# Side-chain changes in a minibinder against a PLAT domain-containing protein

The target is a PLAT domain-containing protein from Sphingobacteriaceae, or possibly one domain of it. Its site comprises a helix, several strands and the adjoining loops.

Target sequence: MKYGFVVLILALFNTSFSQNLKKTEVKEVTNKAVVEILTRLESHTVYTGKKLTINLFKISNGSGSAHVAGDDEISETYFITVTDSPADENPVFKVCSIGPFYGSKIRAEKDLGDTYILTMEHYNSGKKSIHKIILRLNKILYQ

Starting binder, 65 residues: MSSDPRKRTYNLKGRKPSPEQIQRFEEFIKKNDVNDLTLQILAFLMLAFAGEKRAEALVRQFREQ

Here is the predicted structure of the unmutated complex.
């Protein structure tokens, strides 16, 4: 969908003397990009393994990440934290973001102790792919 | 697959950050001097879902790497 591009172009053309809008825009929160990303948070999943706790956050990249009509795939980005001590005041973390993916879904999880594996299904131009996200305190791999 | 009680999923579609959450986030990134976009997103998520102490720990650990 190209509505995001049209809105951006119109905002640029309208920067001169929409004075009430300019005053409002100047007073808006400076972290608009972060807030906009966070409005697209779709899910939070907590996986509690024997040794590891995984937080998986799924964020839609929005309708601007899709192509024109007839191709309405919207991509997602995942943010992941891995910790061995989620209840401590000072836990150790490993963190990453992965993406973009299209039509992504976590199909399986496997707890191997020091390693936690998520199996993800996603699509690339209609072709299904299945991959593993390998989670350890010291390393995160995508296969 | 898993109906395992050790997997909990929260559906958050259509939810927007509240003005209070945004203010807490802005104060946090200023207090902790967080400038990296990915770290800002992670910090917000930890503030929202795990609390300020764990968000501070996340920032500290990210910087020590």
């Amino acid at each position: 969908m190209k509505y995001g591009f049209v809105v951006l172009i119109l905002a640029l053309f309208n920067t001169s003397f929409s004075q009430n809008l300019k005053k409002t825009e100047v007073k808006e929160v400076t972290n608009k990009a972060v807030v906009e990303i966070l409005t697209r948070l779709e899910s939070h999943t907590v996986y509690t393994g024997k040794k590891l706790t995984i937080n998986l956050f799924k964020i839609s990249n929005g309708s601007g990440s899709a192509h024109v009509a007839g191709d309405d795939e919207i991509s997602e980005t995942y943010f992941i934290t891995v910790t061995d001590s989620p209840a401590d005041e000072n836990p150790v973390f490993k963190v990453c973001s992965i993406g973009p993916f299209y039509g992504s879904k976590i199909r399986a999880e496997k707890d191997l102790g020091d390693t936690y594996i998520l199996t993800m299904e996603h699509y690339n131009s209609g072709k299904k792919s299945i991959h593993k996200i390998i989670l350890r305190l010291n390393k995160i791999l995508y296969q | 697959m898993s109906s395992d009680p050790r997997k909990r999923t929260y559906n958050l579609k259509g939810r927007k950050p509240s003005p209070e959450q945004i203010q807490r986030f802005e104060e946090f990134i200023k207090k902790n001097d967080v400038n990296d976009l990915t770290l800002q997103i992670l910090a917000f998520l930890m503030l929202a879902f795990a609390g300020e102490k764990r968000a501070e720990a996340l920032v500290r650990q990210f910087r020590e790497q």

The binder lays a short strand along target His44 to Thr48. Its first two helices meet the target helix around Val34 and Leu38, the second also covers target Phe57 and Phe79, and the third follows target Pro86 to Val95.

Nothing is measured in a lab: structures and outcomes alike come from a prediction model's view of the interface. Each variant is made from, and compared with, the working design, meaning the best so far.

## Variant 1: R15F and L37E

With R15F and L37E, predicted affinity rises. In the loop after the binder's strand, Arg15 only grazes target Thr39, whereas Phe15 rests against target Leu38 and Leu41. Binder position 37, in the second helix, stays peripheral as either leucine or glutamate. Covering two leucines with a ring is the likelier source of the gain, though neither change is tested alone. Both are carried forward.

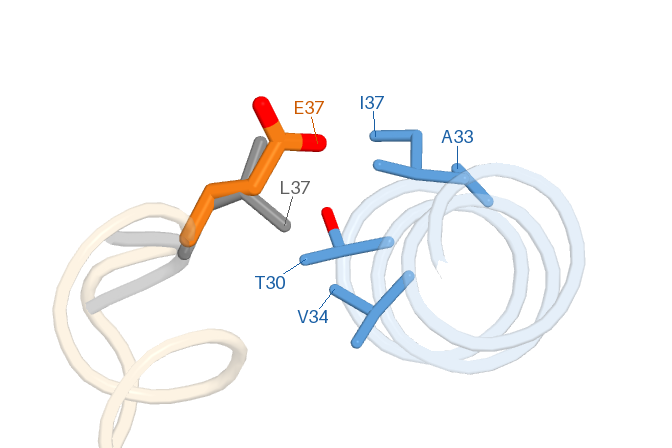
L37E, with the old side chain in gray, the new one in orange, and target Thr30, Ala33, Val34 and Ile37 in blue. These views use one predicted model apiece and draw its polar contacts as dashes; the description keeps to bonds found in a majority of the models.

## Variant 2: F25M

F25M lowers computed binding and is dropped. Either side chain reaches target Val34 from the binder's first helix, but farther away binder Met46 loses its packing with target Phe57, and binder Gln65 with target Lys94. The rigid ring may brace the binder's helices better than flexible methionine does.

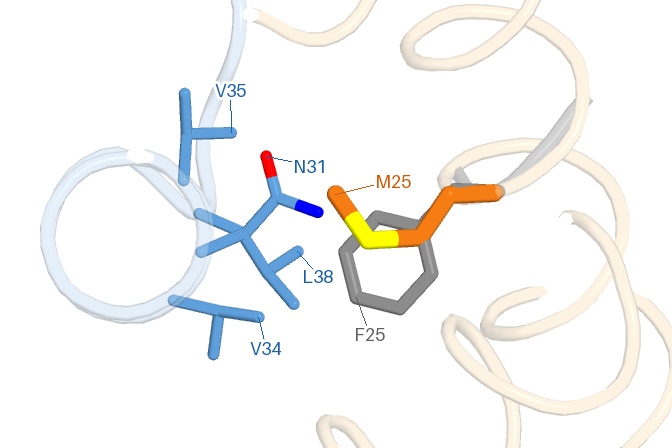
F25M beside target Asn31, Val34, Val35 and Leu38.

## Variant 3: P17M, I22L, Q40N and F49Y

P17M, I22L, Q40N and F49Y make the design far less likely to bind, by the model, and none is kept. Beforehand, binder Pro17, Ile22 and Gln40 line the target helix, and binder Phe49 lies against target Leu41 and Phe57. The variant cannot be placed reliably. A tyrosine hydroxyl could be costly in that greasy patch, but any of the changes may contribute.

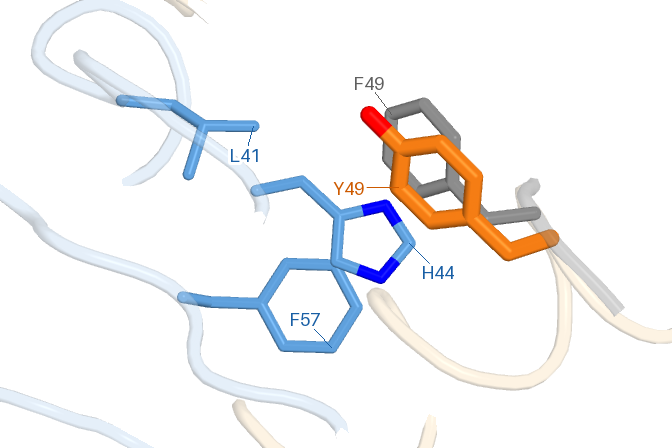
F49Y, overlaid on the earlier pose, with target Leu41, His44 and Phe57.

## Variant 4: L12R, I41V, M46I and Q65E

Under L12R, I41V, M46I and Q65E, predicted affinity falls, so the working design stands. Binder Arg12 keeps the backbone hydrogen bond to target Glu42 but lacks leucine's contact with target His44. In the binder's second helix, Val41 retains isoleucine's partners, while Ile46 gives up methionine's packing against target Phe57 and Phe93. At the binder's end, Glu65 trades hydrogen bonds for a salt bridge to target Lys94, which perhaps cannot repay the thinner hydrophobic contact.

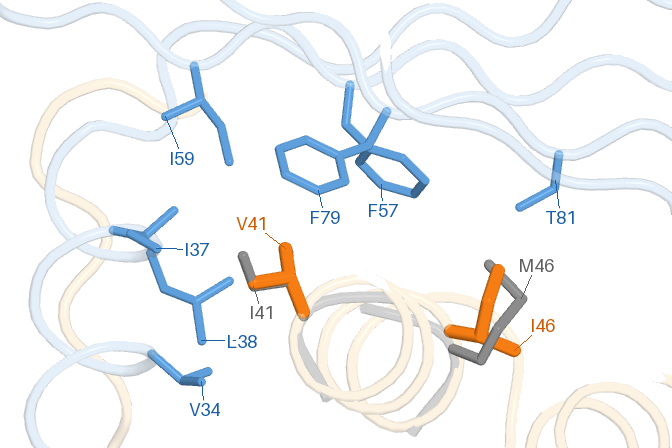
I41V and M46I among target Val34, Ile37, Phe57, Phe79 and Thr81.

## Variant 5: R8M and F49P

R8M with F49P sends computed binding down sharply, and the pair is discarded. Binder Met8 preserves the strand's backbone bond to target Val46. Pro49, however, has no stable partner where phenylalanine covered target Leu41 and Phe57, and binder Phe15, Met46 and Ala57 each lose some packing. Proline is the stronger suspect, since it removes the ring and tends to disrupt helices.

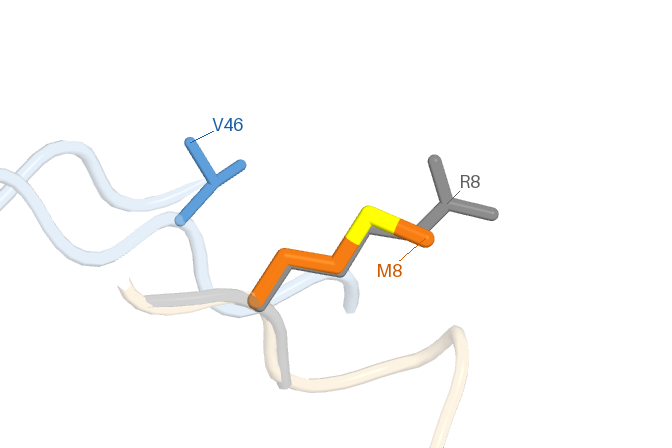
R8M next to target Val46.

## Variant 6: L42F

L42F makes the design more likely to bind, by the model. From the binder's second helix, leucine touches target Phe79 and Val95; phenylalanine keeps both and extends to target Ile80, Thr81 and Cys96. The broad ring appears to cover these strands more fully, outweighing lost contacts such as that of binder Thr38 with target Phe79. Phe42 joins the working design.

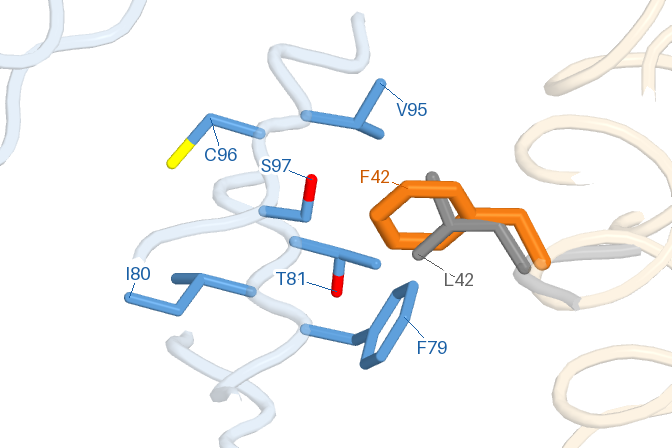
L42F with target Phe79, Ile80, Thr81, Val95 and Cys96.

## Variant 7: P5V, R6K, Y10E and Q61S

With P5V, R6K, Y10E and Q61S, computed binding goes up, and all are kept. Binder Val5 stays marginal, while Lys6 and Glu10 maintain the backbone bonds to target Thr48 and His44, although the tyrosine's packing goes. In the third helix, Ser61 keeps a bond to the backbone of target Phe93 and now nestles against that residue instead of Val92. Binder Ala57 regains target Pro91, but binder Lys7 loses its salt bridge to target Glu109. These mixed shifts do not clearly explain the gain.

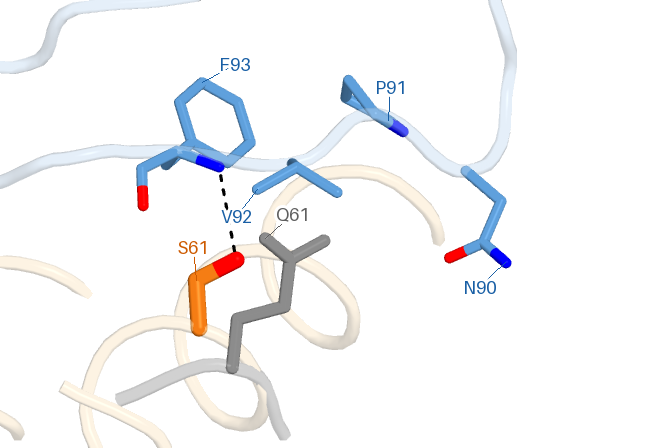
Q61S alongside target Asn90, Pro91, Val92 and Phe93.

## Variant 8: L45I, M46P, F49H and K53L

After L45I, M46P, F49H and K53L, predicted affinity falls steeply, and the set is rejected. In the working design, binder Leu45, Met46 and Phe49 converge on target Phe57, and binder Lys53 meets target Glu89. No dependable complex emerges for the variant. A proline within the helix and a polar histidine on its hydrophobic face are both plausible causes.

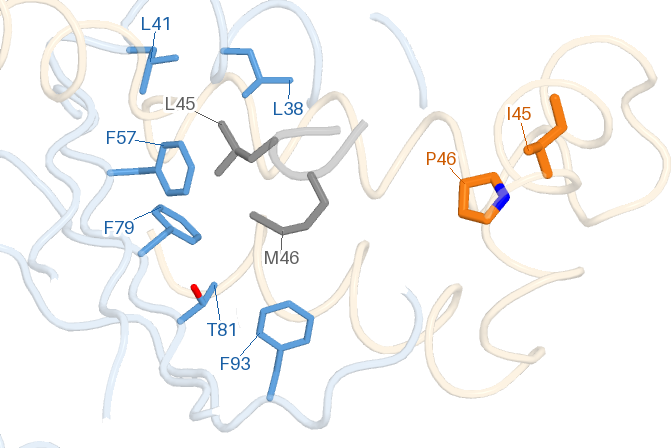
L45I and M46P, superposed on the earlier pose, near target Leu38, Leu41, Phe57 and Phe79.

## Variant 9: F49W

F49W alone brings a large drop in computed binding, so Phe49 stays. The phenylalanine sits among target Leu41, His44 and Phe57, whereas with tryptophan the model finds no convincing placement for the binder. Being aromatic is apparently insufficient here, and the larger indole probably does not fit.

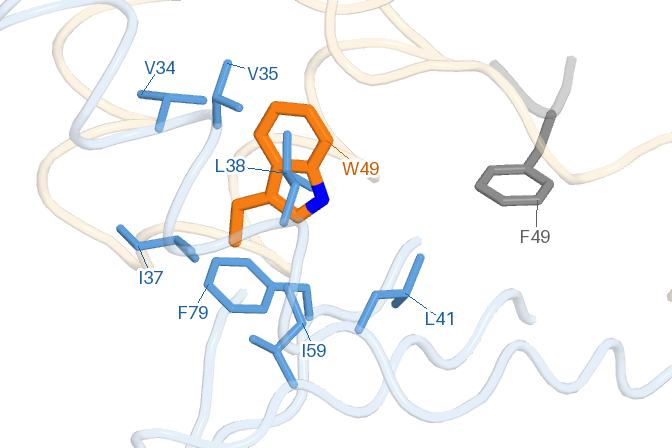
F49W, laid onto the earlier pose, with target Ile37, Leu38, Leu41, Ile59 and Phe79.

## Variant 10: F42I

F42I leaves the design less likely to bind, by the model, and is not adopted. Isoleucine holds target Phe79 and Val95 but lets go of Ile80, Thr81 and Cys96, much like the original leucine. Binder Met46 and Leu58 pick up target Thr81 without making up the difference. Both aliphatic residues thus point to the ring's reach as the useful feature.

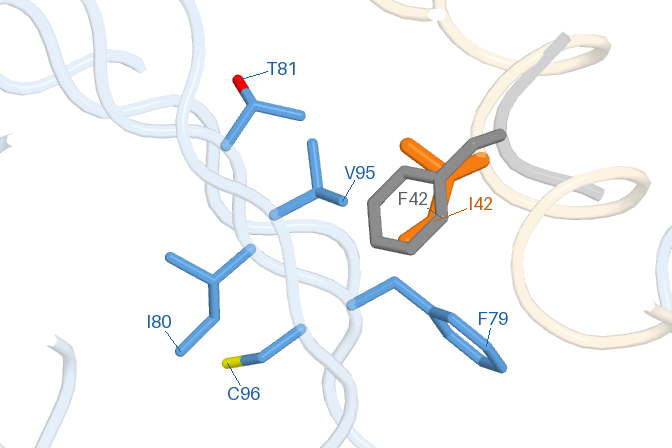
F42I against target Phe79, Ile80, Thr81, Val95 and Cys96.

## Variant 11: Q40A

With Q40A, predicted affinity is essentially unchanged, and the working design keeps Gln40. Alanine still touches target Val34 from the second helix, suggesting that the glutamine's amide adds little.

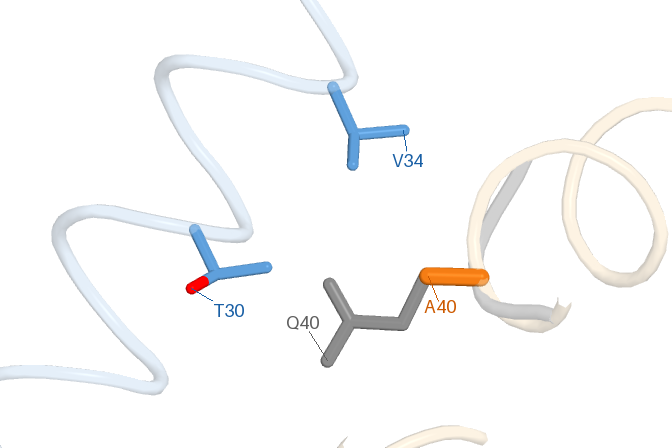
Q40A near target Thr30 and Val34.

## Variant 12: F44H

F44H cuts computed binding severely and is set aside. Binder Phe44, in the second helix, leans on target Leu38, and with histidine the binder's position becomes uncertain. A smaller, polar ring is presumably a poor partner for leucine, and it may also weaken the binder's own core.

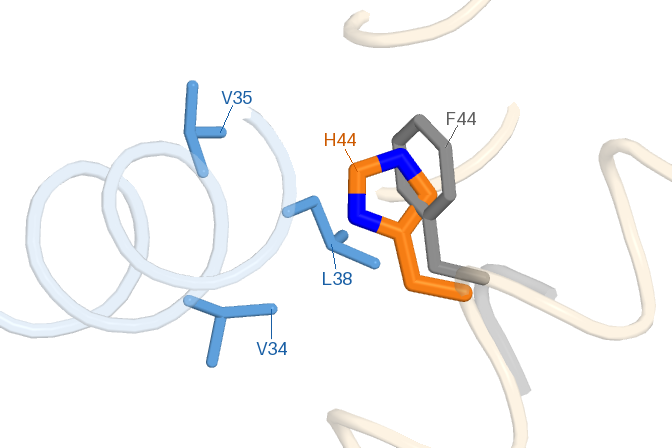
F44H, overlaid on the earlier pose, with target Val34, Val35 and Leu38.

## Variant 13: K6R, K7D, E10I and F44Y

Combining K6R, K7D, E10I and F44Y greatly lowers predicted affinity, and nothing is carried forward. Binder Ile10 keeps the backbone bond to target His44, and binder Tyr44 still meets target Leu38. The strand's start comes loose, though: Arg6 no longer bonds to target Thr48, and Asp7 lacks lysine's contact with target Thr45 and Tyr47. Since Arg6 makes that bond in the starting design, suspicion falls on aspartate, which is short, poorly suited to strands and possibly repelled by target Glu109.

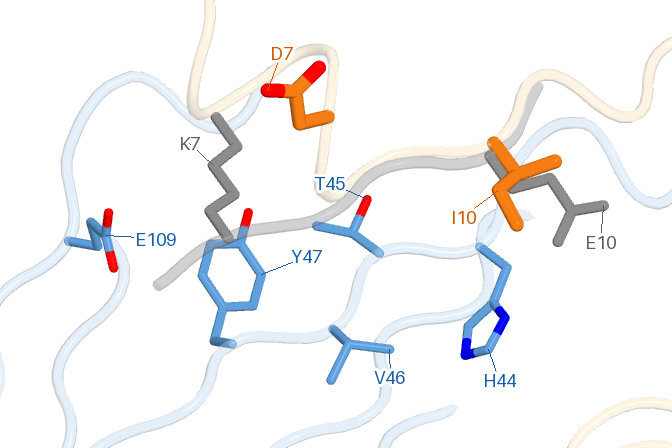
E10I and K7D with target His44, Thr45, Val46, Tyr47 and Glu109.

## Variant 14: I29V, Q40E, I41R and Q65S

A design carrying I29V, Q40E, I41R and Q65S is much less likely to bind, by the model, and is dropped. It has no reliable docked structure to interpret. Beforehand, binder Ile29 is peripheral and Gln65 bonds to target Lys94, while binder Ile41 fits among target Val34, Ile37 and Phe79. Burying arginine's charge in that cluster seems the likeliest problem.

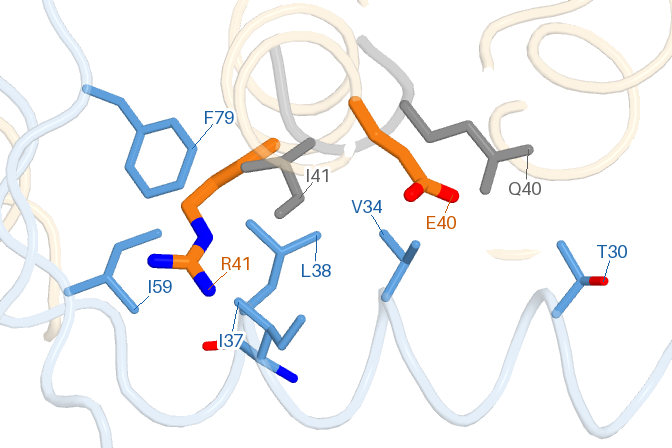
I41R and Q40E, superposed on the earlier pose, among target Thr30, Val34, Ile37 and Phe79.

## Variant 15: K6M

K6M leaves computed binding about level, and Lys6 remains. This binder loop residue holds target Thr48 through its backbone, which methionine does equally well, so the side chain seems to matter little.

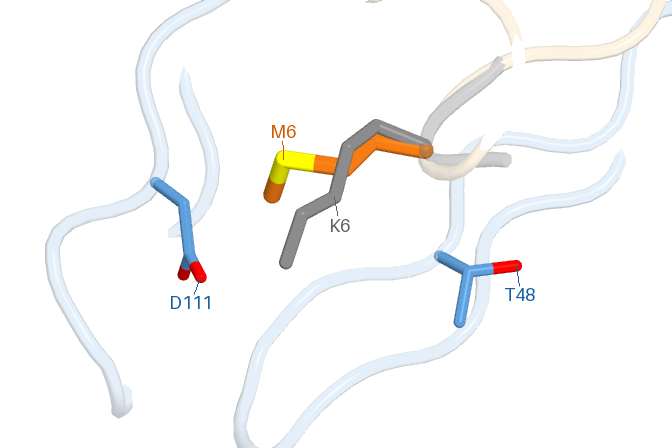
K6M beside target Thr48 and Asp111.

## Variant 16: V5Q, N11M, Q40D and Q65D

With V5Q, N11M, Q40D and Q65D, predicted affinity plunges, and the working design is retained. Binder Val5 and Asn11 only skim the target, while Gln40 touches target Val34 and Gln65 bonds to target Lys94. These modest contacts do not explain why the model can no longer settle the binder in place. Aspartate's low helix propensity at position 40 is one possibility.

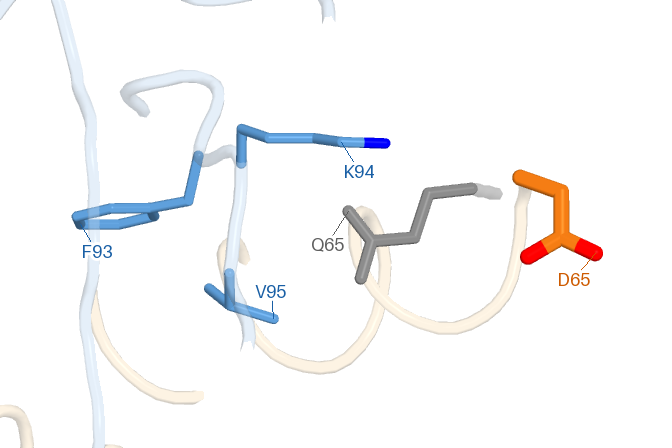
Q65D, laid onto the earlier pose, near target Phe93, Lys94 and Val95.

## Variant 17: F25K, I41T, L45V and A57L

F25K, I41T, L45V and A57L take computed binding far down and are rejected. Binder Phe25, Ile41 and Leu45 together cover the target helix's hydrophobic face, and binder Ala57 sits close against target Asn90, Pro91 and Phe93. The variant yields no trustworthy arrangement. Polar or smaller residues may erode the first patch while leucine crowds the second, but the effects cannot be separated.

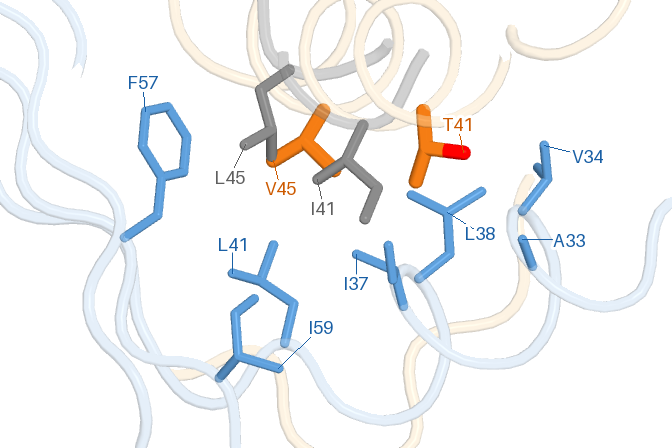
I41T and L45V with target Val34, Ile37, Leu38, Leu41 and Phe57.

## Variant 18: V5F, K13T, F25V and E26P

Following V5F, K13T, F25V and E26P, predicted affinity is far lower, and none is kept. In the working design, binder Lys13 lies along target Glu42 and bonds to its backbone, and binder Phe25 meets target Val34; Val5 and Glu26 hardly reach the target. The variant's placement is unresolved. Adjacent valine and proline could well destabilize the binder's first helix.

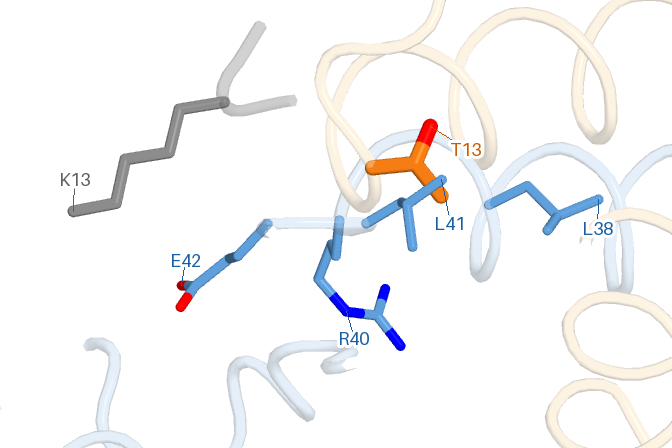
K13T, overlaid on the earlier pose, with target Leu38, Arg40, Leu41 and Glu42.

## The final design: P5V, R6K, Y10E, R15F, L37E, L42F and Q61S

The best design overall is variant 7, which includes the changes from variants 1 and 6. By the model, it is far more likely to bind than the starting design.

Final sequence: MSSDVKKRTENLKGFKPSPEQIQRFEEFIKKNDVNDETLQIFAFLMLAFAGEKRAEALVRSFREQ

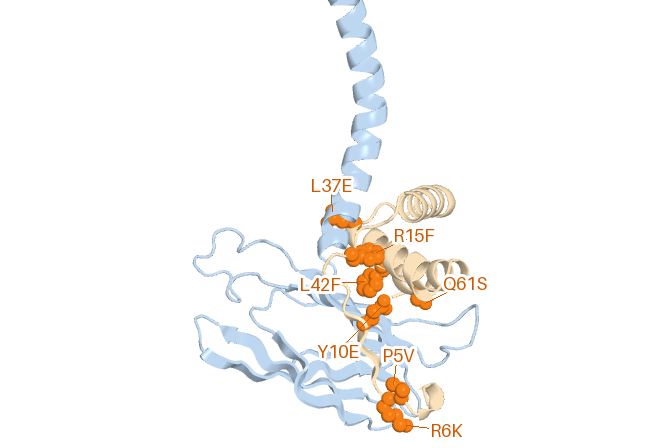
The whole final complex, with the target in pale blue, the binder in pale orange, and side chains that differ from the start as orange spheres.

## What this target wants from a binder

The predictions favor a hydrophobic face on the binder's second helix, built from Ile41, Phe42, Phe44, Leu45, Met46 and Phe49. Single changes give the firmest evidence: phenylalanine is preferred to leucine or isoleucine at 42, to histidine at 44, to tryptophan at 49, and to methionine at 25 in the first helix. Support for aliphatic residues at 41 and 45, methionine at 46, and a ring at 15 over target Leu41 comes only from contacts and grouped changes.

Flanking this face, the favored design pairs its backbone with target Glu42 to Thr48, lays the long side chain of binder Lys7 over target Thr45 and Tyr47, and presents small residues at binder 57 and 61 to the loop around target Phe93. Binder position 6 tolerates methionine, and 40 tolerates alanine.

The predictions argue against polar or charged residues in the hydrophobic face and extra bulk at binder 49. With less certainty, because these changes never come alone, they also disfavor proline in the helices and aspartate at binder 7.